The target is acyl-CoA dehydrogenase from Enterobacterales, possibly just one domain of it.

Target sequence: MKKIVLTLLLASSFTMAHAGEYVKRNGALSLLTGNGTAEFSINASHGNASGVCNMEGIAESVGAGTGQRNRWAFSDSSSACVAVISELKDGSVNVMTRSCENYCGVSAAGSMDGRYKKK

Starting nanobody, numbered sequentially rather than by an antibody scheme: QVQLQESGGGLVQAGGSLRLSCAASGSTVSFLLMGWYRQAPGKQRELLASINASGITKYADSVKDRFTISRDNAKNTVYLQINSLKPEDTAVYYCNSLVFGRGDDTEDYWGQGTQVTVSS

This is the structural model for those sequences.
Amino acid sequence: MKKIVLTLLLASSFTMAHAGEYVKRNGALSLLTGNGTAEFSINASHGNASGVCNMEGIAESVGAGTGQRNRWAFSDSSSACVAVISELKDGSVNVMTRSCENYCGVSAAGSMDGRYKKK
Amino acid sequence: QVQLQESGGGLVQAGGSLRLSCAASGSTVSFLLMGWYRQAPGKQRELLASINASGITKYADSVKDRFTISRDNAKNTVYLQINSLKPEDTAVYYCNSLVFGRGDDTEDYWGQGTQVTVSS
């Protein structure tokens, strides 16, 4: 009698979580990426002691553009704030925000935007 | 490519109402933020209302009691209901859409505008 052993190989999808710390002049960005999302935390200012921006959230993967490795978009559920977080091919991260002033002291608006380099 | 087309403008007497529509067409589109602006002759373009992808709205203080932005995702259309119109609301009304760019993080698309004229 021949025994036929059928080995069933289960292909499991591994989603790797990646943590990163990024900085620019007067700004810090933390990312935890994986499973199609980026958990982010941004702290930034204009460097004149006139207030800070503090924003955190979960951004969804939205497909990379030209020159990018990854891109995530955040659409706030408590304000009209939106943000785009883009990982560039050199490993730096660009942040663009719109309508996010509610996360900022009056003098700090716009300070979250810009290019953050990996620490 | 995204194209935006406004409609629903026209001549209306003070106290009247209009519903403006902004229909989006073109490639598959994911909108981050859609908004309505207006520009009167000799004035800067001003933001009136916006709606983000989560459906959260924001209004300029000057219009928040009279204007309502809404969205119909099935029709790719954004509306602006404008009530209790005054002669100072006379302007060209523009729709704007913020979408993901190819090389930049985002791109703004604008419609051609629709004229609203409020007579006294």

All structures and outcomes here were computed by a model, and none has been tested experimentally.

The first candidate swapped Asp104 to Tyr in the nanobody's CDR3, and the model judged it about as likely to bind as the start. The aspartate had only grazed the target's Gln68 and Arg71. The tyrosine hydrogen-bonded to Arg71 through its backbone, which needs no aromatic ring, and the starting design stayed in place.

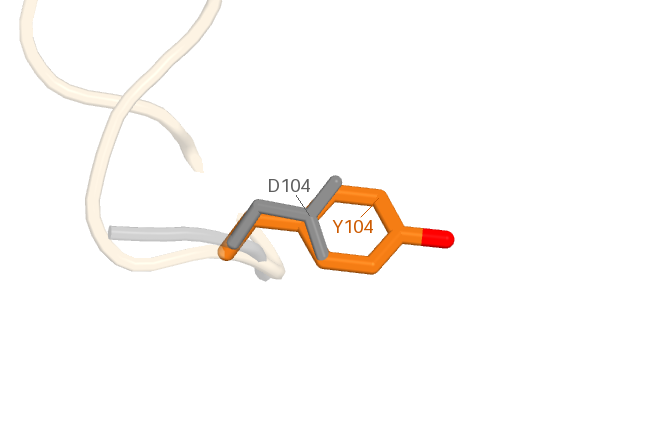
Asp104 to Tyr, old side chain gray and new orange, with no target residue (blue in these close-ups) near enough to draw. These views use one predicted model apiece and draw its polar contacts as dashes; some don't hold up in repeat predictions, and the text doesn't count them.

Swapping Asn52 to Asp in CDR2 made binding far less likely, by the model. The asparagine had hydrogen-bonded to the target's Ser75 and the backbone of Asp76 and Ser79, while resting against Ala80. With aspartate, the model could not place the nanobody reliably. Aspartate has nearly the same shape, but it cannot donate hydrogen bonds and brings a negative charge near the target's Asp76, either of which could explain the loss.

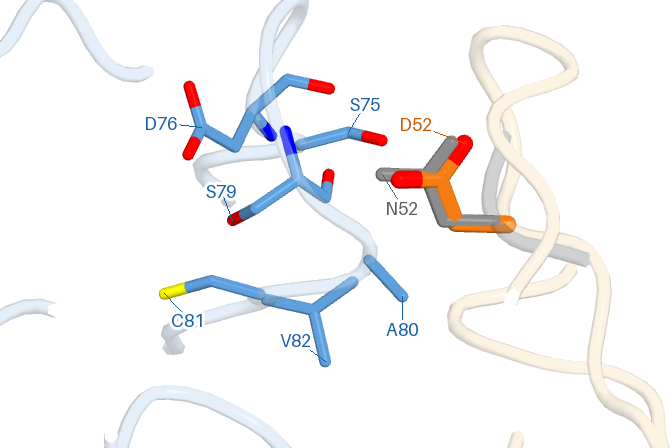
Asn52 to Asp, overlaid on the earlier pose, with target Ser75, Asp76 and Ser79 to Val82.

With Asn52 to Leu, the nanobody was also much less likely to bind in the prediction. Again no trustworthy pose emerged. Leucine is roughly the right size and uncharged, but its side chain makes no hydrogen bonds. Taken together, the two swaps suggested that this target loop needs the amide itself, probably as a donor, so Asn52 stayed.

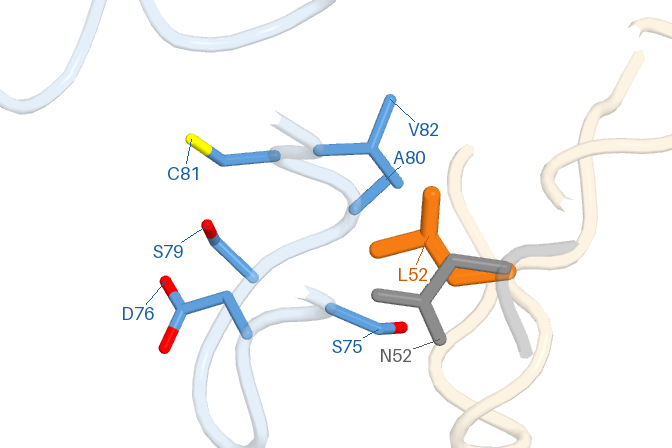
Leucine in place of Asn52, laid onto the earlier pose beside target Ser75, Asp76 and Ser79 to Val82.

Leu98 to Phe, in CDR3, gave a candidate the model rated more likely to bind. Leucine had packed only against the target's Arg98, whereas phenylalanine also reached Val82, Val84 and Met96. The larger ring presumably covered a hydrophobic patch on the target's strands that leucine had left open. Elsewhere, the binder's Leu32 gained contact with Ala73, and its Ser54 lost a hydrogen bond to the Asp76 backbone. This became the best design so far.

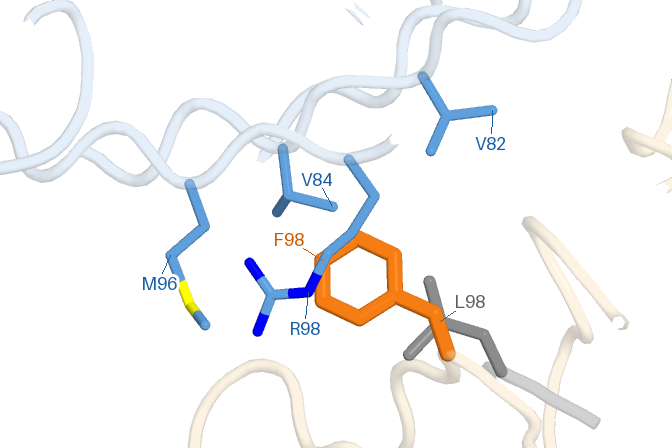
Leu98 to Phe with the target's Val82, Val84, Met96 and Arg98.

On that background, Gly103 to Tyr in CDR3 left the predicted likelihood of binding about the same. The glycine had shared a backbone-to-backbone hydrogen bond with the target's Thr66, and the tyrosine leaned against that residue instead. The binder's Ser54 also regained its bond to the Asp76 backbone. The exchange seemed to be an even one, and glycine was kept.

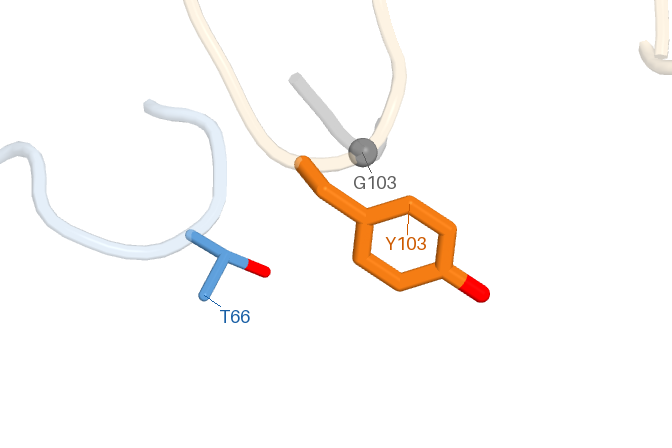
Gly103 to Tyr next to target Thr66.

The model found the nanobody much less likely to bind after Leu32 to Phe, in CDR1. Leucine had sat against the target's Ala73 and Val82, but phenylalanine held no lasting contact with the target. The binder's Phe100 picked up Val84, which did not compensate. The space over these small hydrophobic residues probably suited a branched leucine and was too tight for a rigid ring. The swap was dropped.

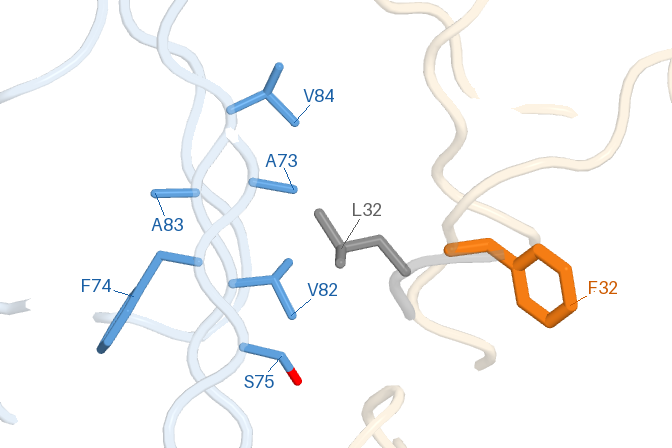
Leu32 to Phe with target Ala73 to Ser75 and Val82 to Val84.

Trimming Ile56 to Val in CDR2 yielded a candidate no more or less likely to bind, by the model. Both side chains lay against the target's Ser77, Ser79 and Ala80, so isoleucine's extra carbon appeared dispensable. Over in CDR3, Arg102 lost its backbone bond with the target's Thr66 at no evident cost. Isoleucine remained.

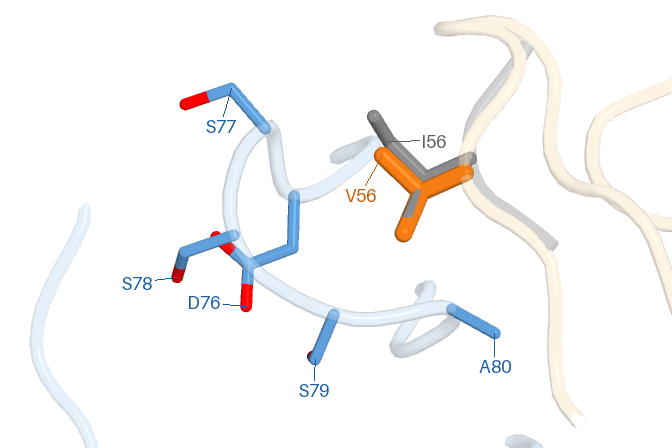
Ile56 to Val beside the target loop from Asp76 to Ala80.

For Ser54 to Leu, also in CDR2, the modelled chance of binding hardly moved. Serine had been hydrogen-bonded to both the side chain and the backbone of the target's Ser75. Leucine packed against Ser75 and Ser77 instead, and the binder's Asn52 and Ala53 lost their bonds to Ser75 as well. The new packing may have offset the missing polar contacts, but the swap was not carried forward.

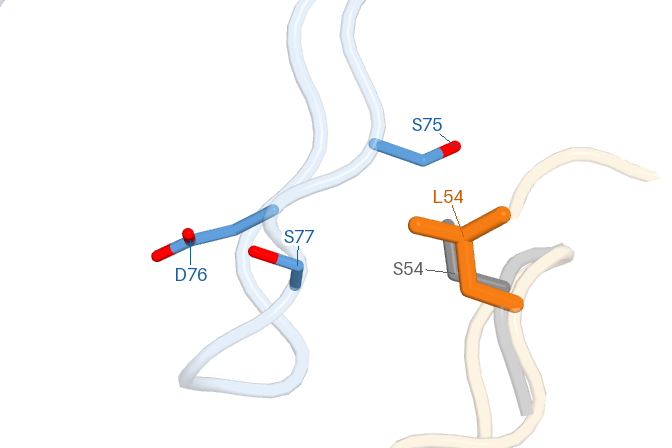
Ser54 to Leu with target Ser75, Asp76 and Ser77.

A candidate with Gly101 to Ser in CDR3 was predicted to be about as likely to bind as the best design so far. Serine preserved glycine's backbone hydrogen bond to the target's Arg71. The binder's Asp104 and Thr106 gained bonds to Arg71, and Ser54 to the Asp76 backbone, while Arg102 let go of Thr66. A small side chain apparently fitted here, though the reshuffling brought no advantage and glycine stayed.

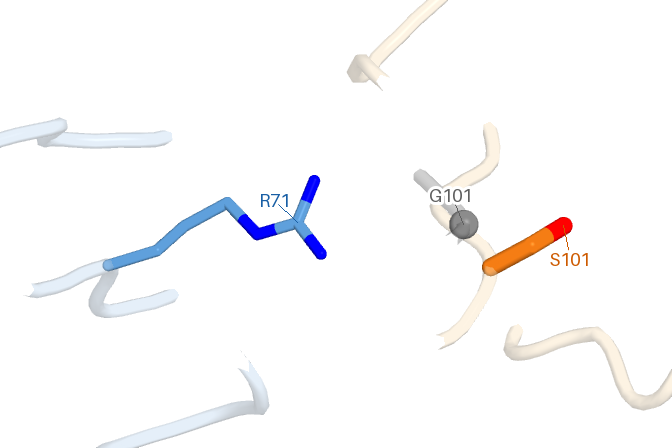
Gly101 to Ser near the target's Arg71.

Swapping Phe100 to Val in CDR3 made the nanobody more likely to bind, according to the model. Phenylalanine had packed against the target's Val62, Arg71 and Ala73, and valine kept Val62 and Arg71. The binder's Val29, in CDR1, now reached Val62 too, while Arg102 lost its backbone bond with Thr66. The contacts alone did not settle why this helped, but removing the ring may have let CDR1 sit closer. Carrying Phe98 and Val100, this became the best design so far.

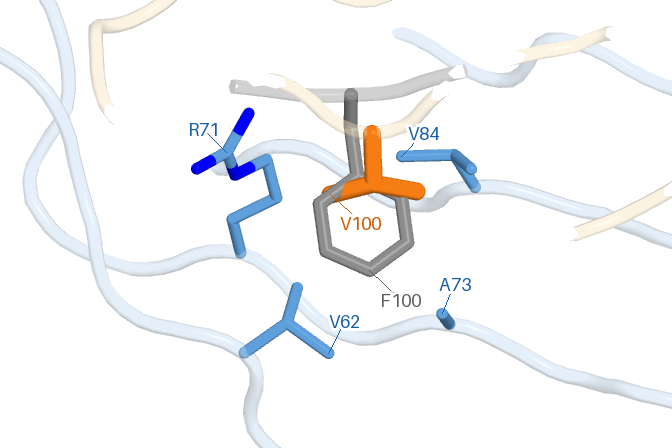
Phe100 to Val with target Val62, Arg71, Ala73 and Val84.

Added to that design, Gly103 to Gln left binding about equally likely in the model. Glycine's backbone had by now been bonding to the target's Arg71, whereas glutamine's backbone bonded to Thr66. The binder's Asp104 took up a backbone bond to Arg71, and Asp105 bonded to Gln68. As with tyrosine here, the loop seemed able to change partners without gain or loss, and the swap was set aside.

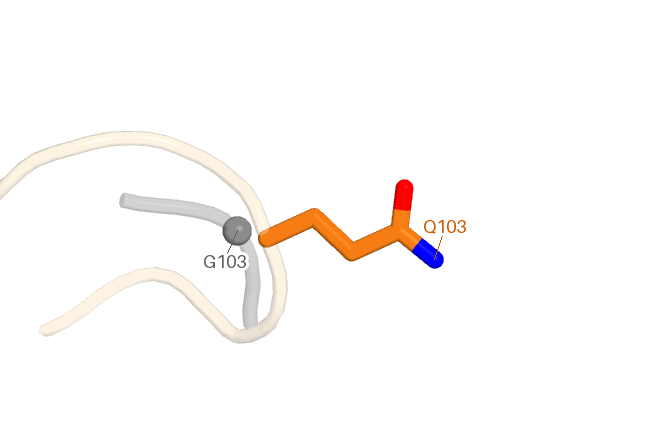
Gly103 to Gln, with no target residue close enough to show.

Ile56 to Val was then tried with Val100 present, and the predicted likelihood of binding was essentially unchanged. Valine again matched isoleucine's contacts with the target's Ser77, Ser79 and Ala80. Either branched side chain seemed enough to cover this loop, and isoleucine was retained.

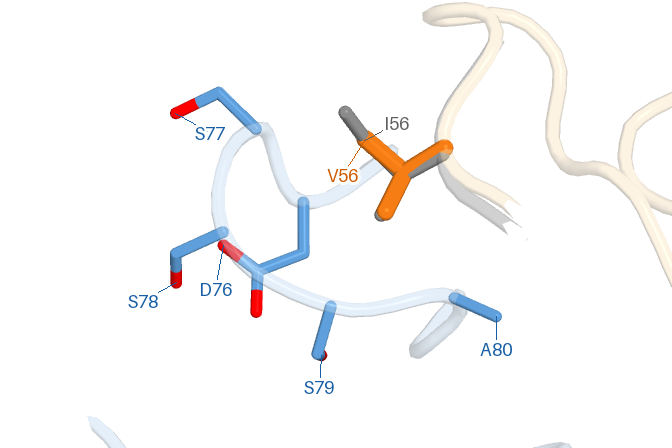
Ile56 to Val alongside target residues Asp76 to Ala80.

By the model, Gly101 to Arg produced a candidate far less likely to bind. The backbone hydrogen bond to the target's Arg71 survived, and the binder's Asp104 added one of its own, so the contacts did not account for the drop. Since serine had been tolerated earlier, glycine itself was probably not essential. Arginine's bulk, or its positive charge near Arg71, was the more plausible problem. Gly101 stayed.

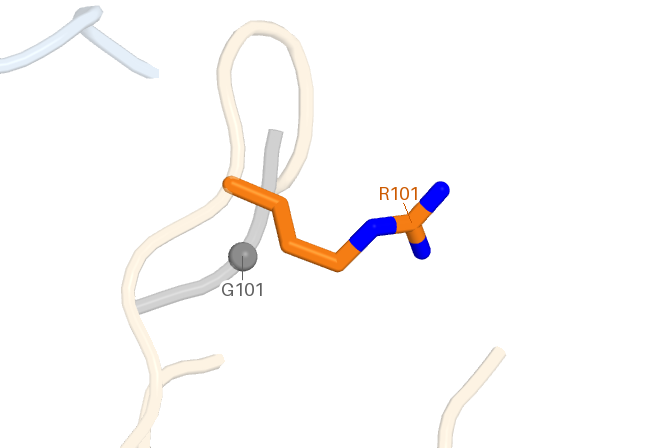
Gly101 to Arg, drawn without target residues because none lies near enough.

Ala53 to Ile, in CDR2, left the nanobody roughly as likely to bind in the prediction. Alanine's backbone had hydrogen-bonded to the target's Ser75, while isoleucine merely brushed that residue. The bond appeared expendable, and the larger side chain found no real surface to cover. Alanine was kept.

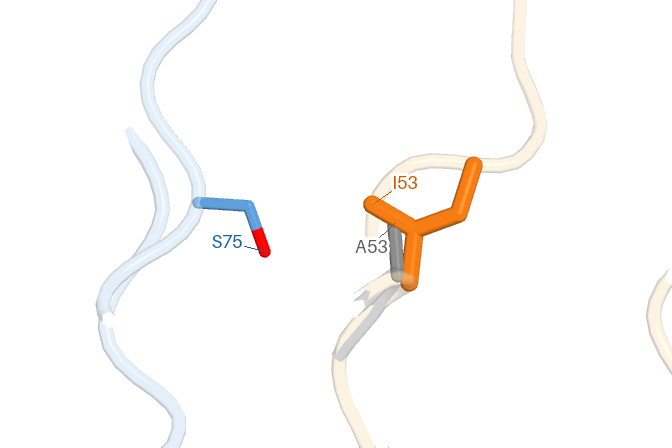
Ala53 to Ile beside target Ser75.

When Ser54 to Leu was repeated on the Val100 background, the model again saw binding as neither more nor less likely. Packing against the target's Ser75 and Ser77 replaced the serine's hydrogen bonds, and the binder's Asn52 and Ala53 once more lost their bonds to Ser75. This suggested that Asn52 mattered less for that bond than for its hold on the target's backbone. Serine remained.

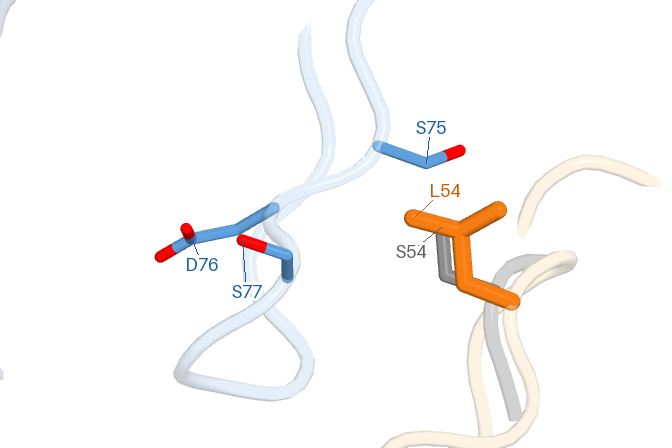
Leucine replacing Ser54, with target Ser75 to Ser77.

Changing Arg102 to Leu in CDR3 made little difference to how likely the model considered binding. Arginine had been only in fleeting contact with the target's Arg71, and leucine just skimmed Gly65 and Arg71. With neither side chain really engaged, charge seemed to matter little here, and the swap was not adopted.

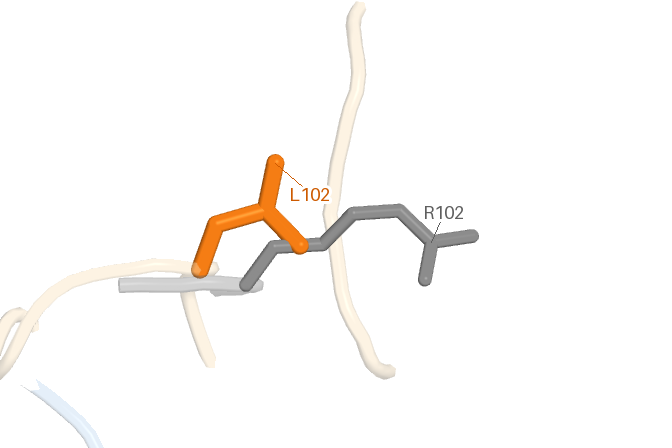
Arg102 to Leu, with no target residue within drawing range.

The candidate carrying Thr57 to Ala in CDR2 was, by the model, about as likely to bind as its parent. Both residues only grazed the target's Ala80. The binder's neighboring Ile56 lost its contact with Ala80 without apparent penalty, which suggested that this edge contributed little. Threonine stayed.

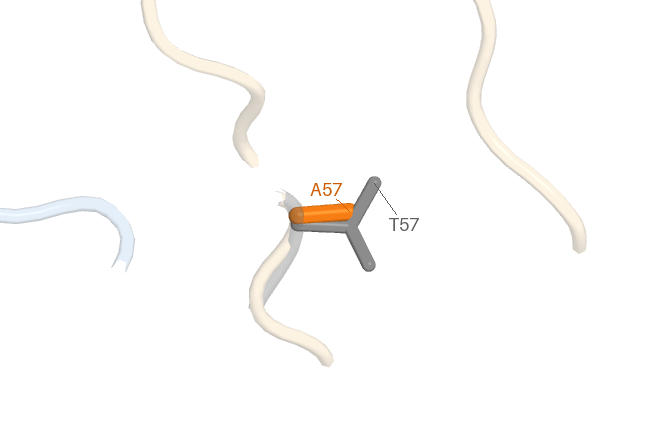
Thr57 to Ala, with no part of the target near enough to be drawn.

With Gly55 to Lys in CDR2, the computed prospect of binding held level. Neither glycine nor lysine made a persistent contact with the target, so the added charge probably faced solvent. The best design so far was unchanged.

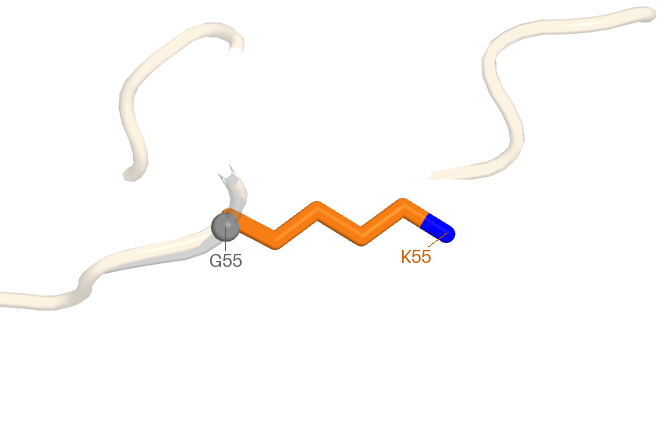
Gly55 to Lys, with no target residue close enough to appear.

The overall best design combined Leu98 to Phe with Phe100 to Val. The model placed it confidently and rated it far more likely to bind than the starting nanobody.

Final sequence: QVQLQESGGGLVQAGGSLRLSCAASGSTVSFLLMGWYRQAPGKQRELLASINASGITKYADSVKDRFTISRDNAKNTVYLQINSLKPEDTAVYYCNSFVVGRGDDTEDYWGQGTQVTVSS

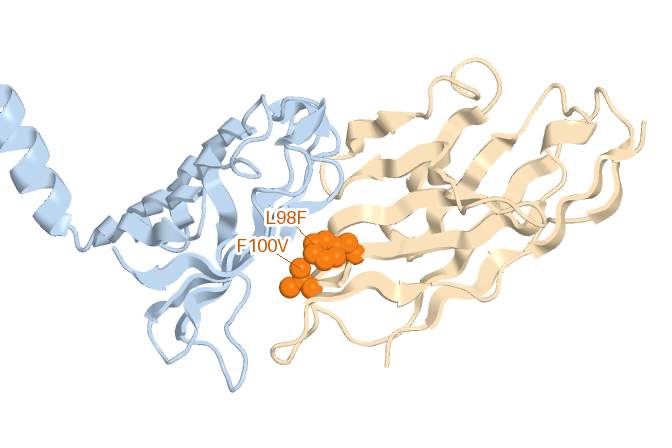
The final complex, target in pale blue and nanobody in pale orange, with the side chains changed from the start as orange spheres.

For this target, the predictions favored a hydrophobic center with carefully matched side chains. On the binder, that meant an aromatic ring at position 98 over the target's Val82, Val84, Met96 and Arg98, a compact valine at 100 against Val62 and Arg71, and leucine at 32 against Ala73 and Val82. The binder's Val29, Leu33 and Thr106 extended this packing. Salt bridges ran from its Asp108 to the target's Arg98 and from its Lys58 to Glu101, though these supporting positions were never varied.

Around that center, the predictions favored asparagine at binder position 52 to hydrogen-bond with the target's Ser75 to Ser79 stretch, and a small residue at 101 with its backbone bonded to Arg71. Positions 53 to 57 and 102 to 104 accepted the swaps tried without benefiting. The choices to avoid, by the model, were aspartate or leucine at 52, arginine at 101, and an aromatic ring at 32 or, less severely, at 100.